The binding site on this target, an anti-sigma factor antagonist, posed a mixed chemical problem. Its loops carried many carboxylates, which are costly to bury without a partner, alongside aromatic side chains and polar backbone groups. The binder was a nanobody, numbered here sequentially along its chain, as is the target. All structures and outcomes below are unverified predictions from a structural model.

Target sequence: MPAYHDTDAAFGMRAPHPEDPRVVALWGELDILAAHHLADRLQNLFPGQGGTLVADLRDVTFLDCSGLSMLLRVQERLRARQARLILVLTDPFLLRVIRLAGLADALRVAADLDSALSWPTRDVPA

Starting nanobody: DVQLQASGGGSVQAGGSLRLSCVASQNIFRRSVMGWYRQVPGSQRERVALISPRHPRYAGSVEGRFTISRDNAKNSIYLQMNNLKPEDSAVYYCRAVSEYEYWGQGTQVTVSS

Structure prediction before any mutation:
Amino acid sequence: MPAYHDTDAAFGMRAPHPEDPRVVALWGELDILAAHHLADRLQNLFPGQGGTLVADLRDVTFLDCSGLSMLLRVQERLRARQARLILVLTDPFLLRVIRLAGLADALRVAADLDSALSWPTRDVPA
Amino acid sequence: DVQLQASGGGSVQAGGSLRLSCVASQNIFRRSVMGWYRQVPGSQRERVALISPRHPRYAGSVEGRFTISRDNAKNSIYLQMNNLKPEDSAVYYCRAVSEYEYWGQGTQVTVSS
């Protein structure tokens, strides 16, 4: 077999959370390759109209403009189908990447899974 | 038998250093984000450090004192712990995550005043 990304997997998506299939964990380096390979898989996890998909990013080590664009694209595709995306992320460096990209108000970020799952059913302005 | 083997724990005085090692099978090592977690009795495990092939991440409480690294030839990760403090005392666990999650046995780190 040729030696490329299959033997050195740098990113991926784990099986949905056992108690809530709308929770999925991403891991590794969310870069241009991750954006190429994961976007369709994420949005195909459609949680139903009015539903919430939770993407747990606590095992992510790297997030750049391509990874952020992927998350925004998934969020917009879900919103168009009357669903929403909530991220779980605690790493201070990655949270700063989101803030410096100007996306602190554009992405829904929770500090833990419980907070993400109990997020208000409608987006109330601050 | 296809597991994570953690080692290198022990007792040191505050200000001392320890180096933890975790050996994984090749397929786990090459396909996972790996890292170190720690737990004191009665608390949840807390993240200490993570490493993908190119990028480490650290908990704020250990940044600047701990260094995580990979050795691809030995299918191993390491945690170099410098300037240890009593609050670093815990059982340290190695973890590997990809489509599945694997945990090693804990190794005790004890830092005395």

At the start, the binder's CDR1 lay against target Asp8 and Trp27, CDR2 covered target Glu29 and Thr61, and CDR3 met target Trp27 and Asp59. Framework Arg47 also paired with target Asp59. Each mutant was compared with the working design, the best up to that point. Residues belong to the binder unless marked as the target's.

## Mutant 1

Under Val97Leu + Ser98Leu, predicted affinity moved downward. In CDR3, Leu97 added contact with target Trp27 while staying against target Asp59, and Leu98 kept the serine's backbone hydrogen bond to that tryptophan. The contacts did not explain the decline.

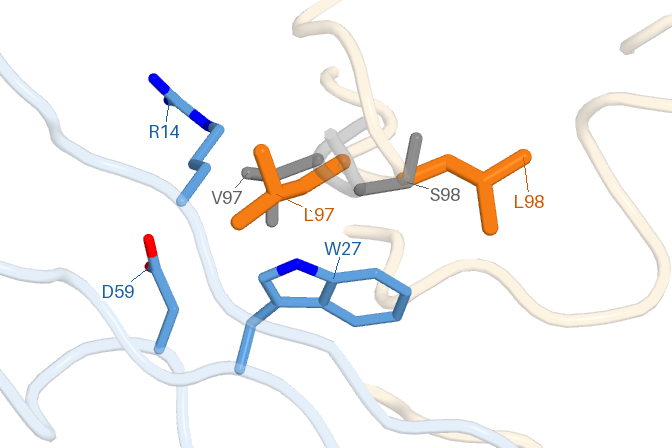
Val97Leu + Ser98Leu near target Arg14, Trp27 and Asp59, with old side chains gray, new ones orange and target residues blue. Only one of the repeated predictions is pictured each time, with dashes for its possible hydrogen bonds; the discussion ignores those that don't recur across predictions.

## Mutant 2

With Ser52Asn + Arg57Gln + Val97Lys, modelled binding deteriorated sharply. No reliable pose emerged. Ser52 had hydrogen-bonded to target Glu29 and Thr61, Arg57 to the backbone of target Thr61, and Val97 had touched target Asp59. Any of these edits could have been responsible.

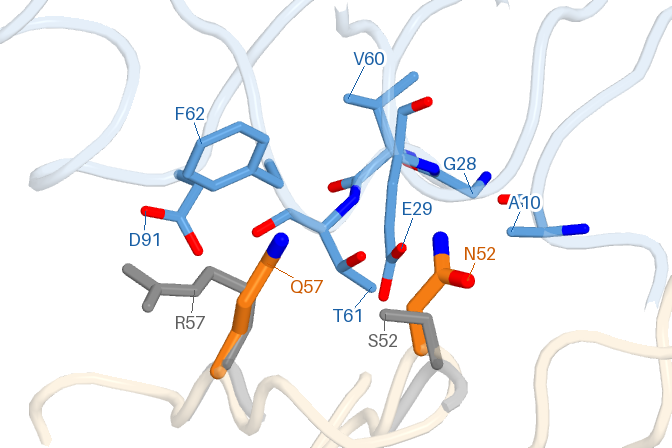
Ser52Asn + Arg57Gln, overlaid on the earlier pose, near target Glu29, Thr61 and Asp91.

## Mutant 3

The binder received His55Tyr + Arg95Asn, and the computed outcome was a steep decline. Tyr55 touched the same target residues as histidine: Glu29, Thr61 and Phe62. Asn95 made no lasting contact, and the pose shifted. Losing the arginine's salt bridge to target Asp59 plausibly outweighed relief from the nearby positive charge of target Arg14.

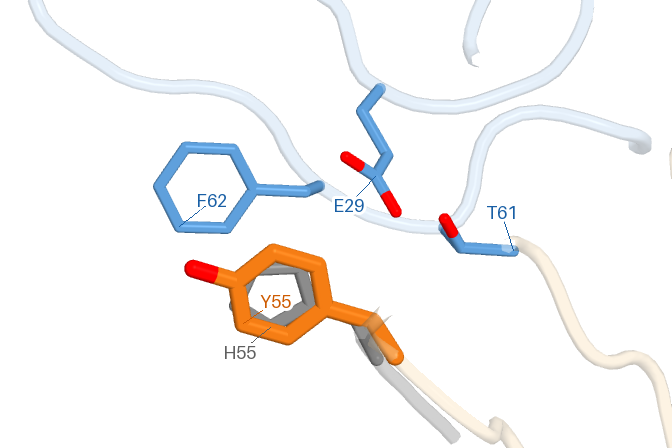
His55Tyr beside target Glu29, Thr61 and Phe62.

## Mutant 4

Val33Asn was a predicted loss for binding. This CDR1 position stayed against target Trp27 and gained a hydrogen bond to the backbone of target Asp59, while Arg57 lost its bond to target Thr61. A polar amide may have suited the tryptophan's ring less well than a nonpolar group.

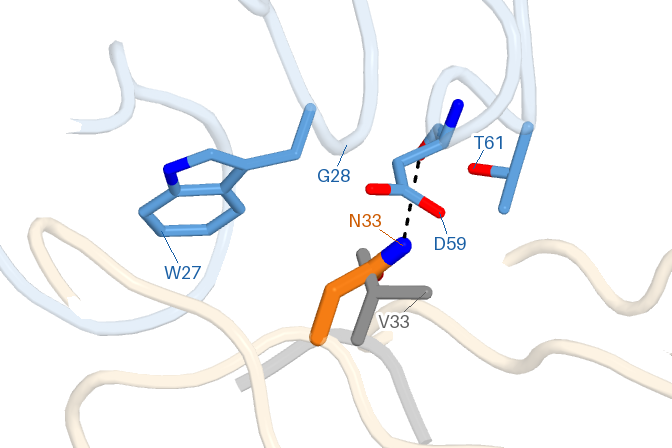
Val33Asn among target Trp27, Gly28, Asp59 and Thr61.

## Mutant 5

Within the binder, Arg31Gly + Pro53Gly + Arg95Ile greatly decreased expected affinity. The model could not place the binder with confidence. Arg31 had only grazed the target, Pro53 had rested on target Ala10, and Arg95 had paired with target Asp59. Removing that charge, or loosening CDR1 and CDR2 with glycines, could account for it.

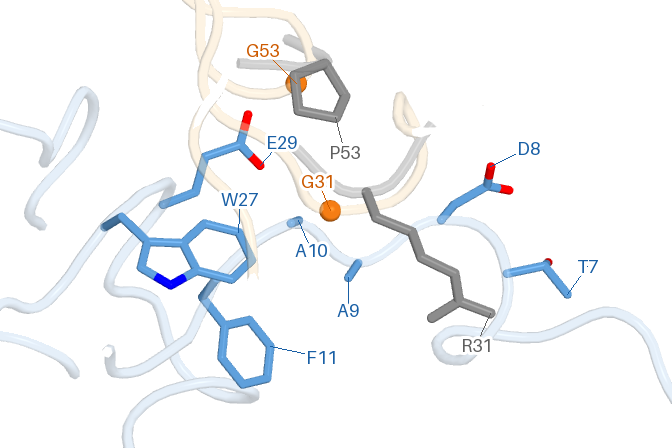
Arg31Gly + Pro53Gly, overlaid on the earlier pose, near target Asp8, Ala9, Ala10 and Trp27.

## Mutant 6

For Arg57Glu + Arg95Gln, the prediction was a large loss of affinity. The pose became uncertain. Arg57 had lain against target Asp91 and Phe93, and Arg95 beside target Asp59. Reversing one charge and removing the other probably matched this acidic surface poorly.

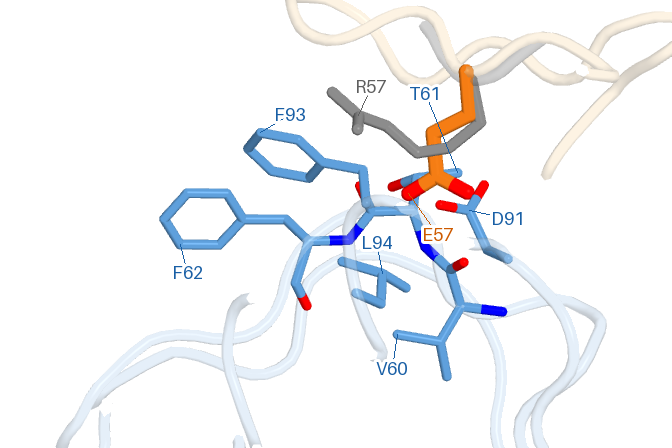
Arg57Glu, overlaid on the earlier pose, near target Thr61, Asp91 and Phe93.

## Mutant 7

Under Ser52Leu alone, computed affinity fell steeply. No dependable pose remained. Leucine cannot replace the serine's hydrogen bonds to target Glu29 and Thr61, and it is bulkier. Since the polar but larger asparagine had also appeared in a poor mutant, size may have mattered too.

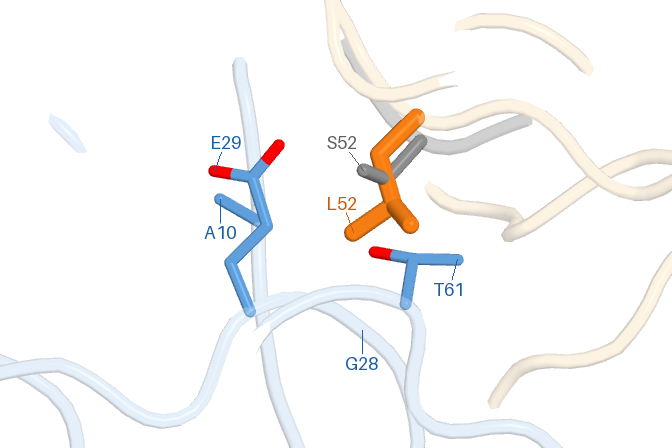
Ser52Leu, overlaid on the earlier pose, near target Gly28, Glu29 and Thr61.

## Mutant 8

With Arg95Lys + Glu101Arg, predicted binding deteriorated severely. The binder had no settled placement. Lysine kept the charge at 95 but may not have reached target Asp59 as arginine did. Glu101 had made no stable contact, though an arginine there could have been repelled by target Arg14.

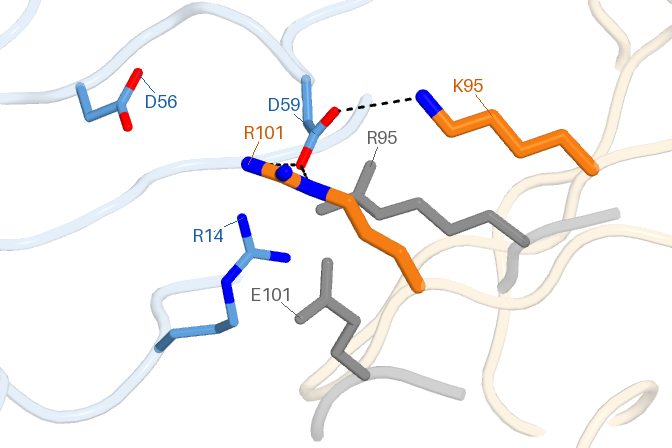
Arg95Lys + Glu101Arg near target Arg14, Asp56 and Asp59.

## Mutant 9

The edit Leu50Pro was made, and the modelled outcome was a large decline. The pose was no longer trustworthy. Leu50 had covered target Asp59 and Thr61 from the base of CDR2. Proline is shorter and lacks a backbone NH, so it may have both removed packing and distorted the strand.

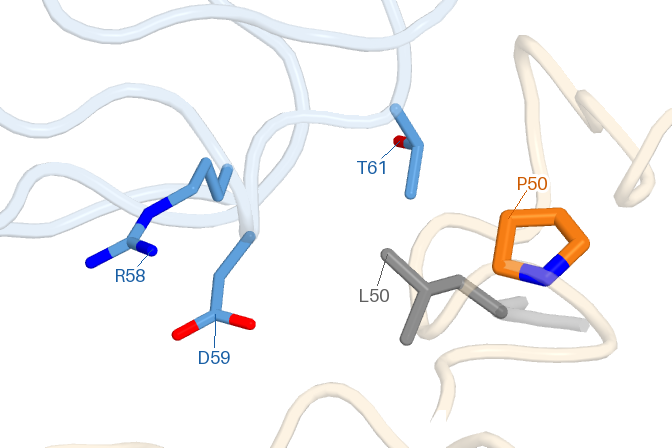
Leu50Pro, overlaid on the earlier pose, near target Arg58, Asp59 and Thr61.

## Mutant 10

Arg31Lys + Val33Ala + His55Tyr was a predicted gain for binding. Lys31 remained peripheral, Ala33 still met target Trp27, and Tyr55 kept the histidine's neighbours. Ser98 lost its packing against that tryptophan and Val97 gained some, while new backbone hydrogen bonds joined Arg30 to target Ala9 and Glu99 to target Ala15. The smaller alanine may have let the loops settle closer, but no edit was isolated. This mutant became the working design.

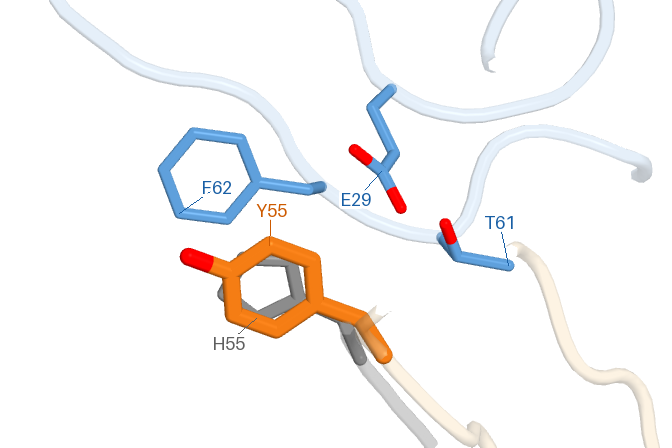
His55Tyr beside target Glu29, Thr61 and Phe62.

## Mutant 11

The Ala33Thr + Tyr55His change decreased modelled affinity. Thr33 only brushed target Trp27, while His55 kept the tyrosine's partners. Arg47 lost its salt bridge to target Asp59, and Glu99 its bond to target Ala15. As with asparagine, a larger, polar group at 33 may have fitted poorly.

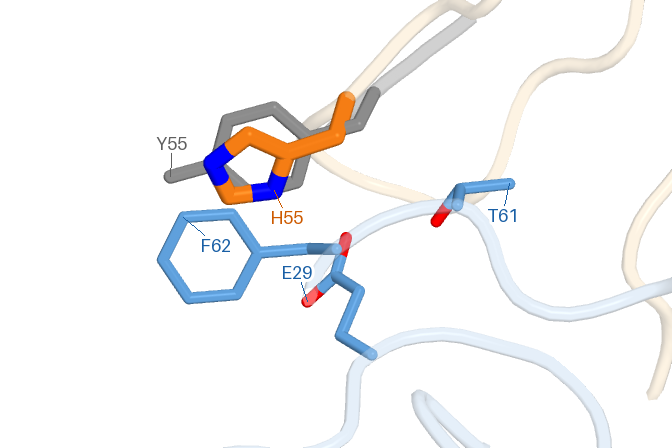
Tyr55His beside target Glu29, Thr61 and Phe62.

## Mutant 12

For Pro56Ser, the prediction was a gain of affinity. Neither residue made lasting contact with the target, so any benefit was presumably indirect, perhaps through a less constrained CDR2 backbone. The edit was carried forward.

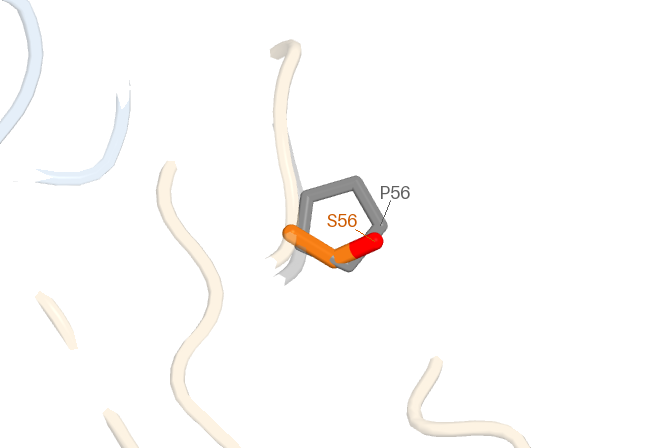
Pro56Ser, with no target residue close enough to be drawn.

## Mutant 13

Under Val97Ile, expected affinity dropped sharply. Valine had touched target Arg14, Trp27 and Asp59; isoleucine exchanged the arginine for target Thr61 as the pose shifted. Despite new bonds elsewhere, Arg30 lost its hold on target Asp8 and Ala9. One extra carbon was apparently too much here, consistent with the earlier leucine and lysine mutants.

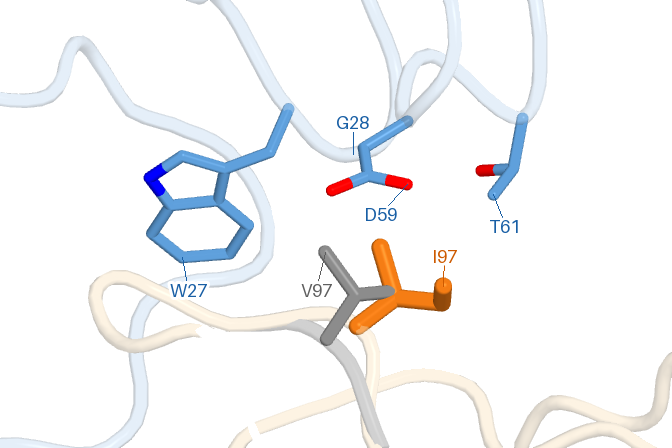
Val97Ile, with the old binder overlaid on the new pose, near target Trp27, Asp59 and Thr61.

## Mutant 14

With Arg30Lys + Arg57Thr, computed binding deteriorated greatly. Lys30 kept the backbone bond to target Ala9 but not the salt bridge to target Asp8. Thr57 lost the arginine's salt bridge to target Asp91, its hydrogen bond to target Thr61 and its contact with target Phe93. Both positions seemed to use arginine's reach, though their shares were not separated.

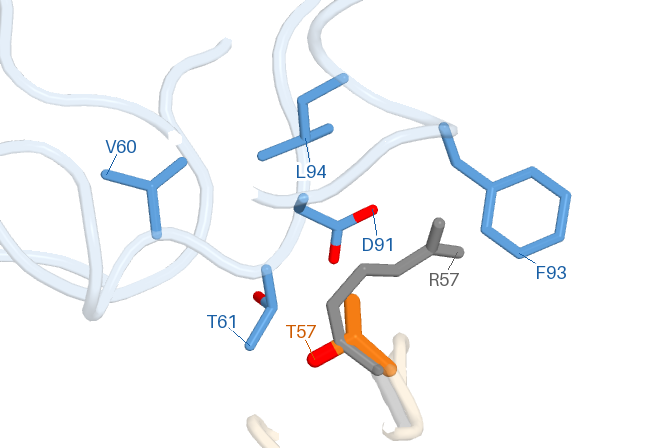
Arg57Thr near target Thr61, Asp91 and Phe93.

## Mutant 15

The binder received Lys31Tyr + Leu50His, and the predicted outcome was a steep decline. Tyr31 came to rest on target Asp8, while His50 kept contact with target Thr61 but not Asp59. The pose moved, and Arg30 lost its bond to target Ala9. Either ring may have displaced the binder.

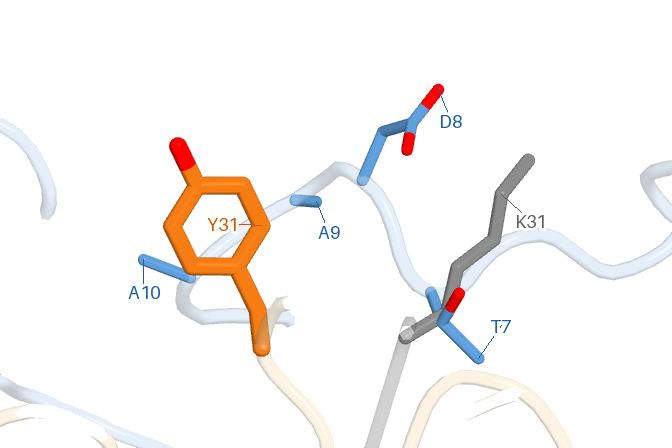
Lys31Tyr, with the old binder overlaid on the new pose, near target Asp8, Ala9 and Ala10.

## Mutant 16

Arg30Lys + Pro53Leu + Tyr58Trp was a large modelled loss for binding. Lys30 scarcely reached target Asp8, and position 58 remained marginal. Leu53 stayed on target Ala10 and gained a backbone bond to target Glu29, but Ser52 lost its hydrogen bonds and Ala33 its contact with target Trp27. Leucine's bulk may have pushed CDR2 out of place, compounding the lost salt bridge at 30.

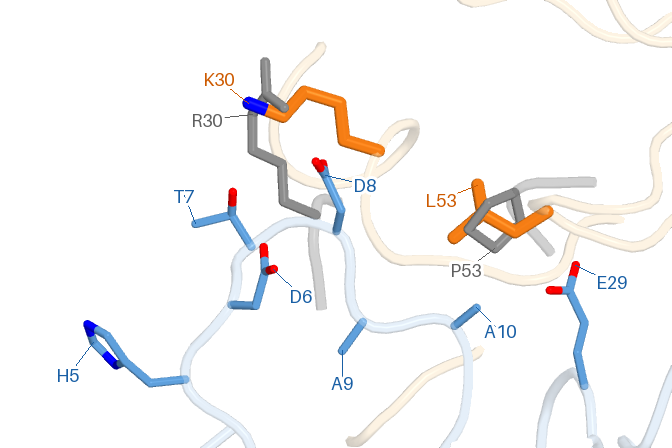
Arg30Lys + Pro53Leu near target Asp8, Ala9, Ala10 and Glu29.

## Mutant 17

The Arg30Leu + Leu50Val + Arg57Val change sharply decreased predicted affinity. No credible pose was found. Nonpolar side chains could not replace the salt bridges to target Asp8 and Asp91, and valine at 50 offered less cover for target Asp59 and Thr61. These effects probably combined.

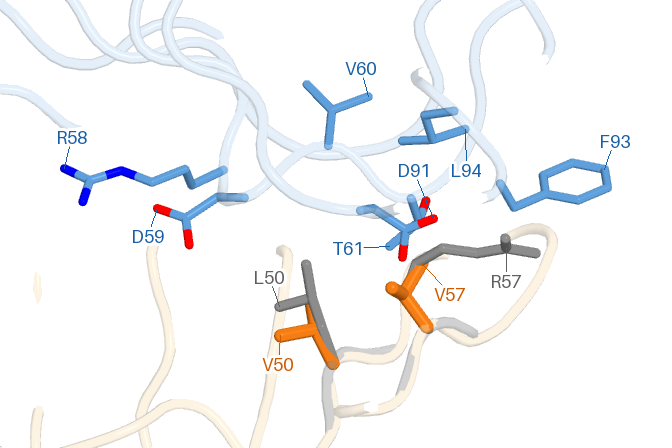
Leu50Val + Arg57Val, overlaid on the earlier pose, near target Asp59, Thr61, Asp91 and Phe93.

## Mutant 18

For Arg54Tyr + Ser98Val, the prediction was a large loss of affinity. The binder's position was unresolved. Arg54 had formed salt bridges with target Glu29 and Asp31, which tyrosine cannot do. Ser98 had bonded to target Trp27 through its backbone, which a branched valine may have disturbed.

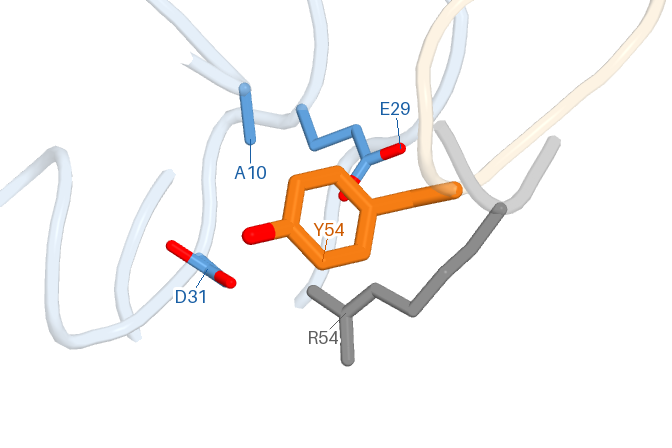
Arg54Tyr, overlaid on the earlier pose, near target Ala10, Glu29 and Asp31.

## Mutant 19

Under Pro53Ala + Tyr55His, computed affinity moved upward. Ala53 kept contact with target Ala10 and gained packing and a backbone hydrogen bond with target Ala9. Both Ala53 and His55 now bonded through their backbones to target Glu29, although Arg54 lost its salt bridge to target Asp31 and Arg57 its bond to target Thr61. Replacing proline frees a backbone NH, and alanine plausibly offered it without leucine's bulk, but the edits were not tested apart. Both were kept.

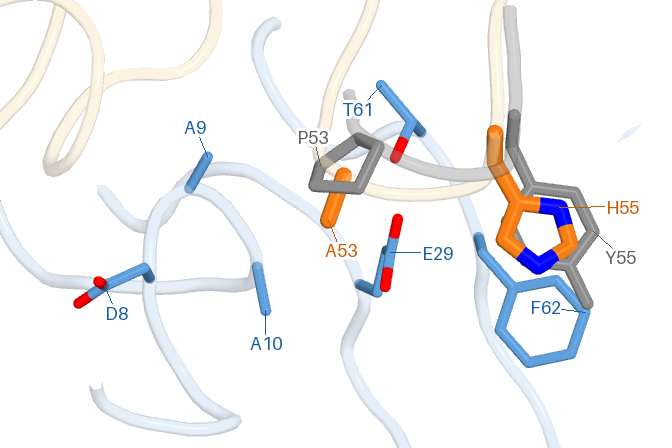
Pro53Ala + Tyr55His near target Ala9, Ala10, Glu29, Thr61 and Phe62.

## What the target wanted

The best design was mutant 19, which differed from the start by Arg31Lys + Val33Ala + Pro53Ala + Pro56Ser. It was predicted to bind far better than the starting nanobody, with a confidently modelled interface.

Final nanobody: DVQLQASGGGSVQAGGSLRLSCVASQNIFRKSAMGWYRQVPGSQRERVALISARHSRYAGSVEGRFTISRDNAKNSIYLQMNNLKPEDSAVYYCRAVSEYEYWGQGTQVTVSS

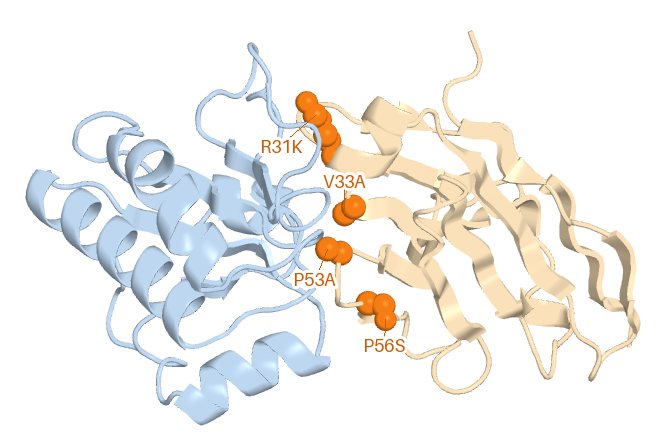
The final complex, with the target pale blue, the binder pale orange and side chains that differ from the start as orange spheres.

The predictions favored arginines facing the target's carboxylates: Arg30 with target Asp8, Arg47 and Arg95 with target Asp59, Arg54 with target Glu29, and Arg57 with target Asp91. Every mutant that replaced one fared much worse, even with lysine, although all carried other edits and Arg47 was never changed.

Between these charges, the predictions favored compact residues: Ser52 bonding to target Glu29 and Thr61, Ala33 and Val97 against target Trp27, and Ala53 on target Ala9 and Ala10. Leu50 supplied nonpolar cover for target Asp59 and Thr61, while either histidine or tyrosine fitted at 55. Serine was preferred to proline at 56, and backbone hydrogen bonds to target Ala9, Ala15, Trp27 and Glu29 completed the interface.

The edits to avoid, on these predictions, were added bulk at 52 or 97, larger polar groups at 33, proline at 50, and removal of the salt-bridging arginines.